# Antibody replacements against an ASCH domain-containing protein

The target is an ASCH domain-containing protein from the Patescibacteria group: MTKTHTVSIREVDRKFFKAIKDGTKITETRAATEKYRAIKEGDILDFVCGKDHVQKKVVGVKLFRTVEEMAGELGIKQIMPFVNSLEEMKQIYYSFPNYKEKIEEFGLVVFELE

The starting antibody Fv, numbered sequentially along each chain: VH: EVKLEESGGGLVQPGGSMKLSCAASGFDTKVMDSDWVRQSPEKGLEWVAEIENPDDDYAIHYAESVKGRFTVSRDDSKSSVYLQMNSLRAEDTGIYYCSGDSYTYWGQGTLVTVSA VL: QVVLTQSPGIMSASPGEKVTITCSASSSIYNIYWFQQKPGTSPKLWIYSTSNLLSGVPARFRGSGSGTSYSLTISRMEAEDAATYYCQQTMSSPYTFGGGTKLEIK

Predicted complex (target, then binder):
């Protein structure tokens, strides 16, 4: 039973959308809210940026409590190929409205993409 | 060419009600977060309310000054977001902007005047 | 809630002059957004996530800062840069704005 889940990407983050599309970004990270915790291996993520779509199959799911734990386990480049430091990564995640609080409450989920 | 257009502003008496609309085009509104921001000479820019997109938990938040009086809603079939304003006060006077995709897109604004 | 205090409230600059506008937060935050607004128009997102210029924003603009202290800098003032600039934090609700800095051309 394969489900497709819509995953929005802001226009200002289009470089990450393009990296997903061309295969250089092989993971996607979200605060592990109820929606994202329900996503399983084998499901499809439909990434949407503006009117543009790209679909990717989930081949792995990992949970972390903090950005620091996630970056230490996976490495910064695997998570964000254009980013060179943990502090820069945190600034990007915390630029989403209310996301620092969401991460503190729910932790993080990482989807590995085919 | 994303476009947001506010409408529904005008003159209203204190205690009255008004509903603002924000029509979106050029974007899949099902995935766009939306915010209402108002502007007055006395207070400058003031965040009023948000409604997050359906894929990010549907959270709705209000500024304390409008909580209980204003209600934000969306109708994705009409590519529209709404702000229902009740129990209006003189301090609610201002230009109301609709903003989307984490403040990337803005409408032209609609003037609300609450005359005391 | 986080209070943002912009400084100066109003300033003038000659063409070619370096301009710095500051935004101070009442408690530590991770990011700031900057908006440009010209009379009779809506605000435009100018800089996001502290230092990233929106597409079409001239390279003479720079954003910087961390913690409680953030700034917008124009390396060489041009007449088209005359506008009001606002900072905003979006880390936690309510998503407060600074009071604005009106930048005028001499």
């Amino acid at each position: 039973m394969t489900k497709t889940h819509t995953v929005s990407i802001r226009e200002v983050d289009r470089k990450f959308f393009k990296a997903i599309k061309d295969g250089t970004k092989i993971t996607e990270t979200r605060a592990a809210t109820e929606k994202y915790r329900a996503i399983k291996e084998g499901d499809i993520l439909d990434f949407v940026c503006g009117k543009d779509h790209v679909q990717k199959k989930v081949v792995g799911v990992k949970l972390f409590r903090t950005v620091e734990e996630m970056a230490g386990e996976l490495g910064i480049k695997q998570i964000m190929p254009f980013v060179n430091s943990l502090e820069e990564m945190k600034q990007i995640y915390y630029s989403f409205p209310n996301y620092k609080e969401k991460i503190e409450e729910f932790g993080l989920v990482v989807f590995e993409l085919e | 060419e994303v476009k947001l257009e506010e409408s529904g502003g005008g003159l209203v008496q204190p205690g009255g009600s008004m509903k603002l609309s924000c029509a979106a085009s050029g974007f899949d509104t099902k995935v766009m977060d939306s915010d209402w921001v108002r502007q007055s000479p006395e207070k400058g820019l003031e965040w009023v309310a948000e409604i997050e997109n359906p894929d990010d938990d549907y959270a709705i938040h209000y500024a304390e000054s409008v909580k209980g009086r204003f209600t934000v809603s969306r109708d994705d079939s009409k590519s529209s977001v709404y702000l229902q304003m009740n129990s209006l006060r003189a301090e609610d006077t201002g230009i109301y902007y609709c903003s989307g995709d984490s403040y990337t897109y803005w409408g032209q604004g609609t003037l609300v005047t609450v005359s005391a | 809630q986080v209070v943002l205090t912009q400084s100066p409230g109003i300033m003038s600059a000659s063409p070619g002059e370096k301009v710095t506008i500051t935004c101070s937060a009442s408690s530590s935050i991770y990011n700031i957004y900057w908006f440009q607004q010209k009379p009779g128009t809506s605000p435009k997102l100018w800089i996001y996530s502290t230092s990233n210029l929106l597409s079409g924003v001239p390279a003479r603009f720079r954003g910087s800062g961390s913690g409680t202290s953030y700034s917008l800098t124009i390396s060489r003032m041009e007449a088209e840069d005359a506008a009001t600039y606002y900072c905003q934090q979006t880390m936690s609700s309510p998503y407060t704005f600074g009071g604005g800095t009106k930048l005028e051309i001499k």

All structures and binding outcomes here are computed predictions, and none comes from a measurement.

## Candidate 1

VH P54 has no steady contact, VH D55 forms a salt bridge with target K35, and VL M91 rests against target K100. What follows from VH P54L/D55N with VL M91L?

The result is a predicted gain, and this becomes the running best. VH L54 meets target T6 and hydrogen-bonds through its backbone to K35. VH N55 bonds to target S8 and Y36, while VL L91 stays against target K100. The new contacts plausibly outweigh the lost salt bridge.

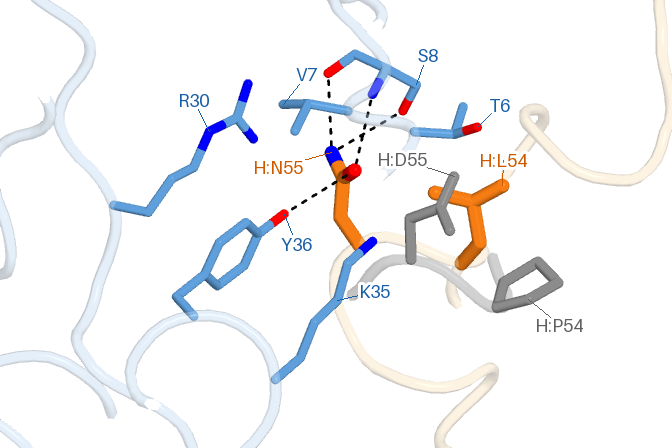
VH P54L/D55N near target T6, S8, K35 and Y36, with old side chains gray, new ones orange and target residues blue. Dashes in these pictures mark polar contacts in a single prediction; the discussion ignores those that don't recur across predictions.

## Candidate 2

VH N53 hydrogen-bonds to target S8, VH N55 to S8 and Y36, and VH S102 lies against target R10. How does VH N53S/N55W/S102D fare?

It brings a large predicted loss. VH D102 pairs with target R10, but both asparagines' bonds vanish, along with VH L54's contacts. Tryptophan may be too bulky here.

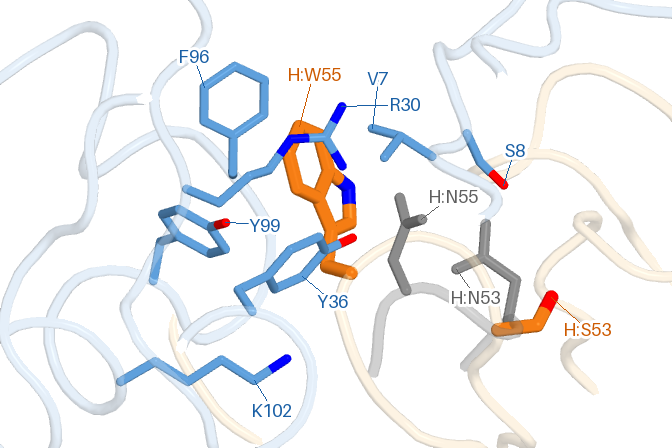
VH N53S/N55W near target S8 and Y36.

## Candidate 3

VH V31 touches target S8 and V48, while VL T90 and Y95 each touch target P97 and hydrogen-bond to N98. What happens with VH V31L and VL T90I/Y95F?

A predicted gain makes this the running best. VH L31 keeps both contacts and adds a backbone bond to target S8. VL I90 makes only light contact, but VL F95 lies against target P97 and N98, and the VL L91 and S93 backbones bond to N98. Better-seated loops may explain the joint effect.

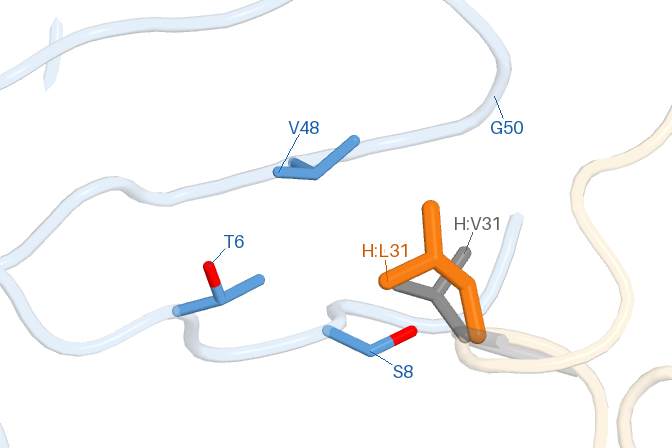
VH V31L near target S8 and V48.

## Candidate 4

VH N55 bonds to target S8 and Y36, VH T104 grazes target V12, and the VL S93 backbone bonds to target N98. What do VH N55D/T104P and VL S93T yield?

The predicted loss is large. VH D55 adds salt bridges to target R30 and K35, VH P104 meets target V12, and VL T93 keeps the bond. However, VH L31, L54 and S102 each lose a hydrogen bond, perhaps because the charge or the rigid proline shifts the loops.

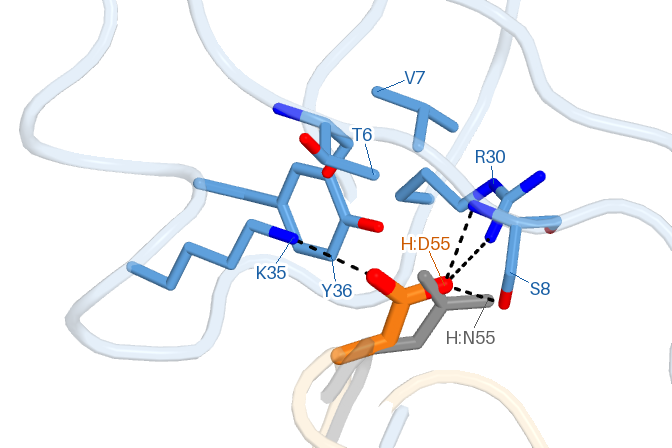
VH N55D near target S8, R30, K35 and Y36.

## Candidate 5

VH K30 has no steady partner, VH L54 engages target T6 and K35, and VH T104 brushes target V12. Where does VH K30R/L54E/T104D lead?

It leads to a large predicted loss. VH R30 finds no partner either, both acids make only faint contact, and VH L31 loses its bond to target S8. Carboxylates probably suit neither the packing at target T6 nor the neighborhood of acidic E11.

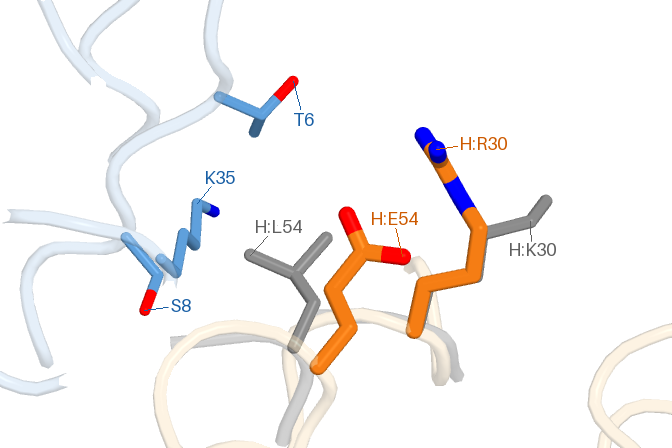
VH K30R/L54E with target T6, S8 and K35.

## Candidate 6

VH N53 grazes target S8, VH N55 bonds to target S8 and Y36, and VL S49 skims target Q91 and S95. How do VH N53G/N55L and VL S49K compare with the running best?

A large loss is predicted. VH L55 touches target V7 and Y36, but its side chain cannot hydrogen-bond, a likely cost. VL K49 pairs with target D13 yet approaches R10, which may repel it.

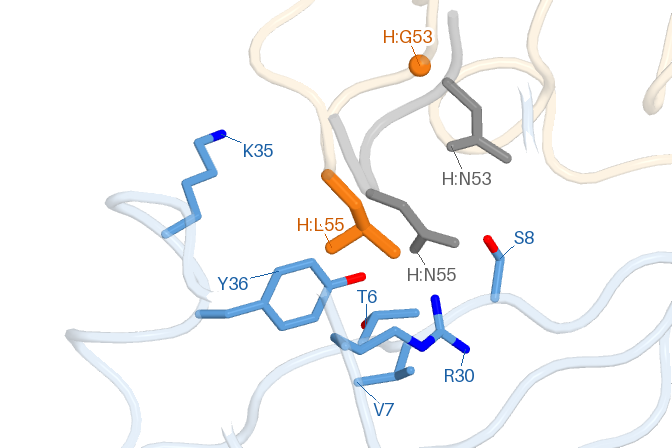
VH N53G/N55L near target V7, S8 and Y36.

## Candidate 7

VH S102 bonds to target R10, VL N31 to target Q91's backbone, and VL L91 engages target N98 and K100. What comes of VH S102T with VL N31A/L91M?

Predicted binding is about level, so the running best stays. VH T102 rests on target R10 and P97, VL A31 meets target S95, and VL M91 preserves leucine's contacts. New packing may offset the lost hydrogen bonds.

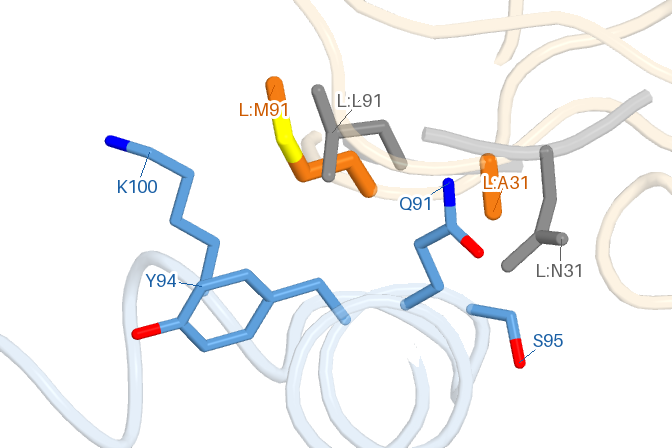
VL N31A/L91M near target Q91, S95 and K100.

## Candidate 8

VH E52 forms a salt bridge with target K102, VH N53 brushes target S8, and VL F95 covers target P97 and N98. What is the effect of VH E52S/N53D with VL F95L?

This candidate shows a large predicted loss. VH D53 bonds to target S8, but the salt bridge disappears and VL L95 scarcely reaches its partners. Either smaller side chain could be responsible.

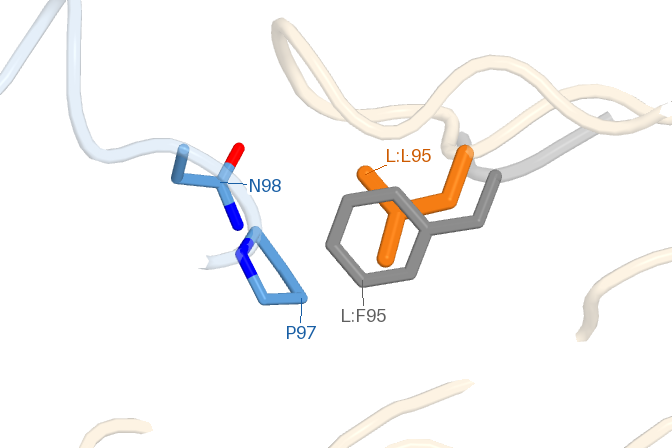
VL F95L near target P97 and N98.

## Candidate 9

VH D57 grazes target K35, VL S49 skims target Q91 and S95, and VL F95 covers target P97 and N98. What about VH D57N with VL S49D/F95D?

Together they give a large predicted loss. VH N57 remains peripheral, VL D49 approaches the like-charged target D13, and VL D95 has no steady contact. Repulsion and lost aromatic packing are both plausible causes.

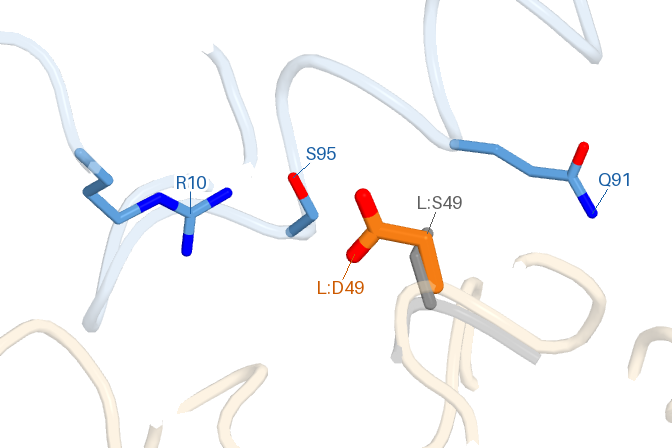
VL S49D near target R10, Q91 and S95.

## Candidate 10

VH D101 touches target R10 and bonds to E11's backbone, while VL Y30 bonds to target Q91 and lies against Y94 and K100. How does VH D101T with VL Y30W turn out?

The outcome is a large predicted loss. The complex cannot be modelled reliably, so contacts offer no explanation.

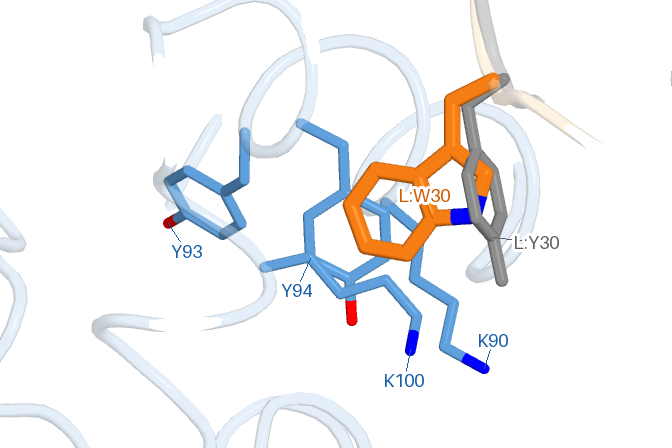
VL Y30W laid onto the running best's pose, near target K90, Y94 and K100.

## Candidate 11

VL N31 bonds to target Q91's backbone, and VL S92 lightly touches target N98 and E101. What does VL N31Y/S92N do?

It produces a predicted loss. VL Y31 engages target Y94 and S95, and VL N92 stays marginal, but VL Y33 loses its bond to target R10. The added ring may displace that neighbor.

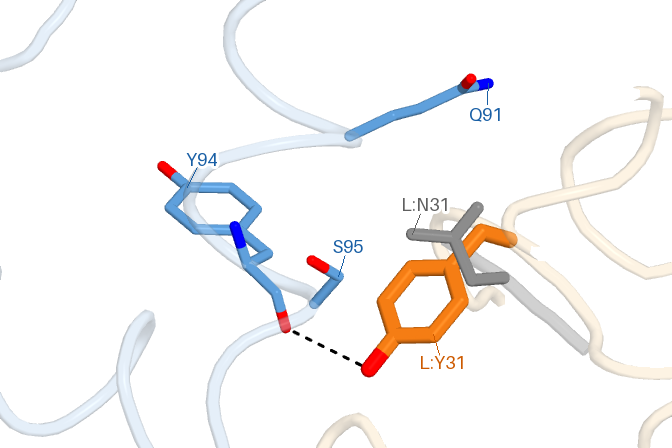
VL N31Y near target Q91, Y94 and S95.

## Candidate 12

VH D56 forms a salt bridge with target K102, VH Y105 grazes target E11, and VL I90 skims target S95 through N98. What results from VH D56T/Y105F with VL I90R?

A loss is predicted. The salt bridge goes, and VH F105 has no steady contact. VL R90 engages target P97 and N98 but brings positive charge near R10, whose bond to VL Y33 disappears. Poorer charge matching is a likely reason.

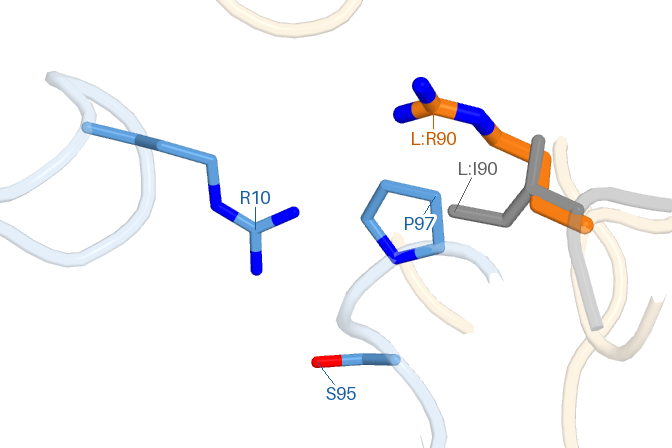
VL I90R near target R10 and P97.

## Candidate 13

VH N55 bonds to target S8 and Y36, and VL N31 to target Q91. How does VH N55F with VL N31D perform?

The prediction is a large loss. VH F55 takes over target T6 and K35 from VH L54 but makes no bond to S8. VL D31 merely rests against target S95. The missing hydrogen bonds probably contribute.

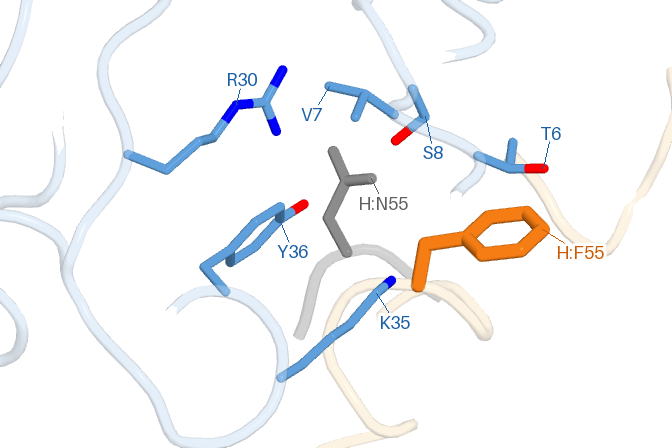
VH N55F near target T6, S8 and K35.

## Candidate 14

VL Y30 engages target Q91, Y94 and K100, framework residue VL Y48 touches and bonds to target V12, and VL S93 bonds to target N98. What follows from VL Y30L/Y48N/S93T?

A predicted loss follows. VL L30 retains only target Y94, VL N48 touches target V12 without bonding, and VL T93 keeps its backbone bond. The smaller side chains seem to lack the tyrosines' reach.

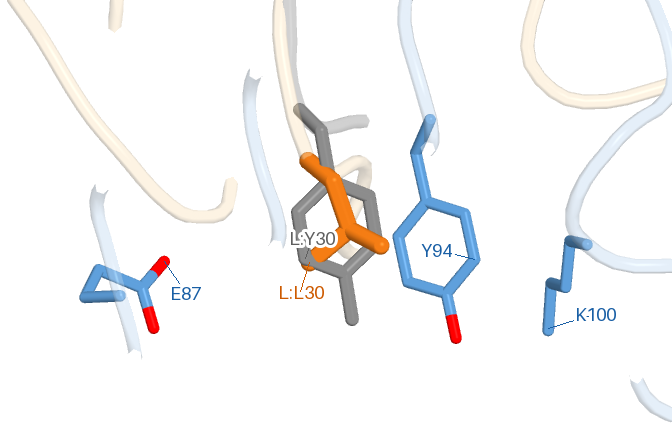
VL Y30L near target Y94 and K100.

## Candidate 15

VH L54 engages target T6 and K35, and VH D57 brushes that same lysine. What does VH L54E/D57E bring?

The pair gives a predicted loss. VH E54 only grazes target K35, while VH E57 bonds to K35's backbone but approaches acidic target E34. Lost leucine packing, as in candidate 5, may combine with repulsion.

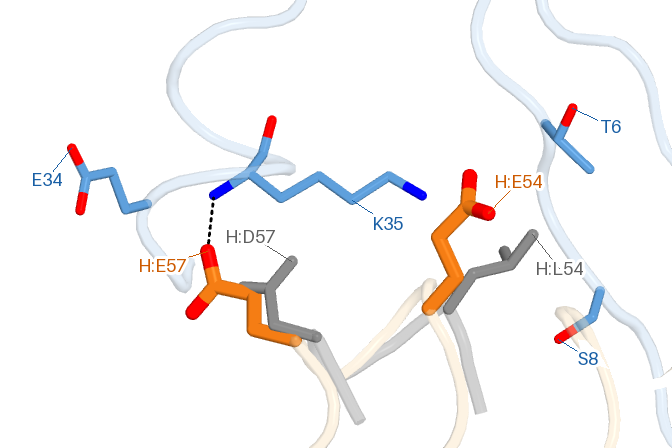
VH L54E/D57E near target T6, E34 and K35.

## Candidate 16

VH S102 hydrogen-bonds to target R10, and VH T104 grazes target V12. How does VH S102T/T104L fare?

It earns a predicted gain and becomes the running best. VH T102 lies against target R10 and P97, and VH L104 against target E11 and V12. Since VH S102T also appears in the level candidate 7, leucine's larger nonpolar surface may matter more, though neither replacement is tested alone.

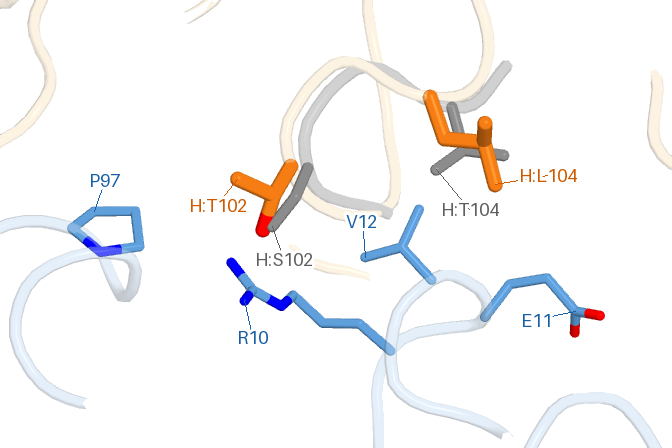
VH S102T/T104L near target R10, E11, V12 and P97.

## What the predictions favor

Candidate 16 is the best overall, a large predicted gain over the start. It carries VH V31L/P54L/D55N/S102T/T104L and VL T90I/M91L/Y95F: VH: EVKLEESGGGLVQPGGSMKLSCAASGFDTKLMDSDWVRQSPEKGLEWVAEIENLNDDYAIHYAESVKGRFTVSRDDSKSSVYLQMNSLRAEDTGIYYCSGDTYLYWGQGTLVTVSA VL: QVVLTQSPGIMSASPGEKVTITCSASSSIYNIYWFQQKPGTSPKLWIYSTSNLLSGVPARFRGSGSGTSYSLTISRMEAEDAATYYCQQILSSPFTFGGGTKLEIK

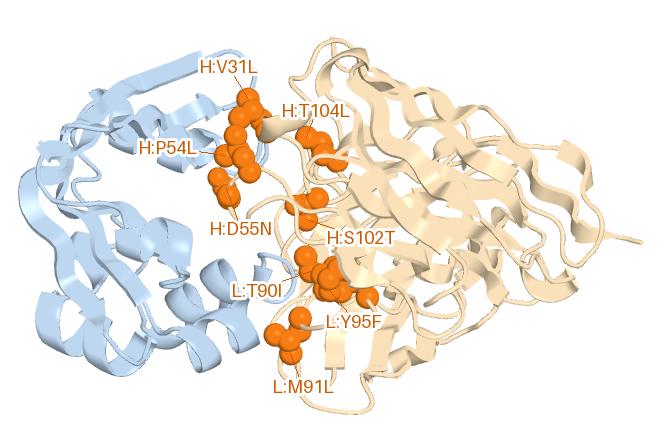
The final complex, with the target pale blue, the binder pale orange and side chains that differ from the start as orange spheres.

The predictions favor nonpolar packing around a preserved set of hydrogen bonds, although grouped replacements leave individual contributions uncertain. In VH, that means leucines at 31, 54 and 104 against target V48, T6 and V12 respectively, and asparagine at 55 beside target S8 and Y36. Acids at VH 52 and 56 pair with target K102, while VH D101 and T102 meet target R10.

In VL, the favored design keeps tyrosines at 30, 33 and 48 and a small residue at 31. Aliphatic residues at VL 90 and 91 and an aromatic ring at 95 cover target P97 and K100, with backbone bonds holding N98.

The predictions disfavor candidates with aspartate or bulky hydrophobic residues at VH 55, acids at VH 54 or 104, nonaromatic residues at VL 95, or like charges beside target R10, D13 or E34. An added salt bridge is no assurance of a predicted gain when surrounding hydrogen bonds and packing give way.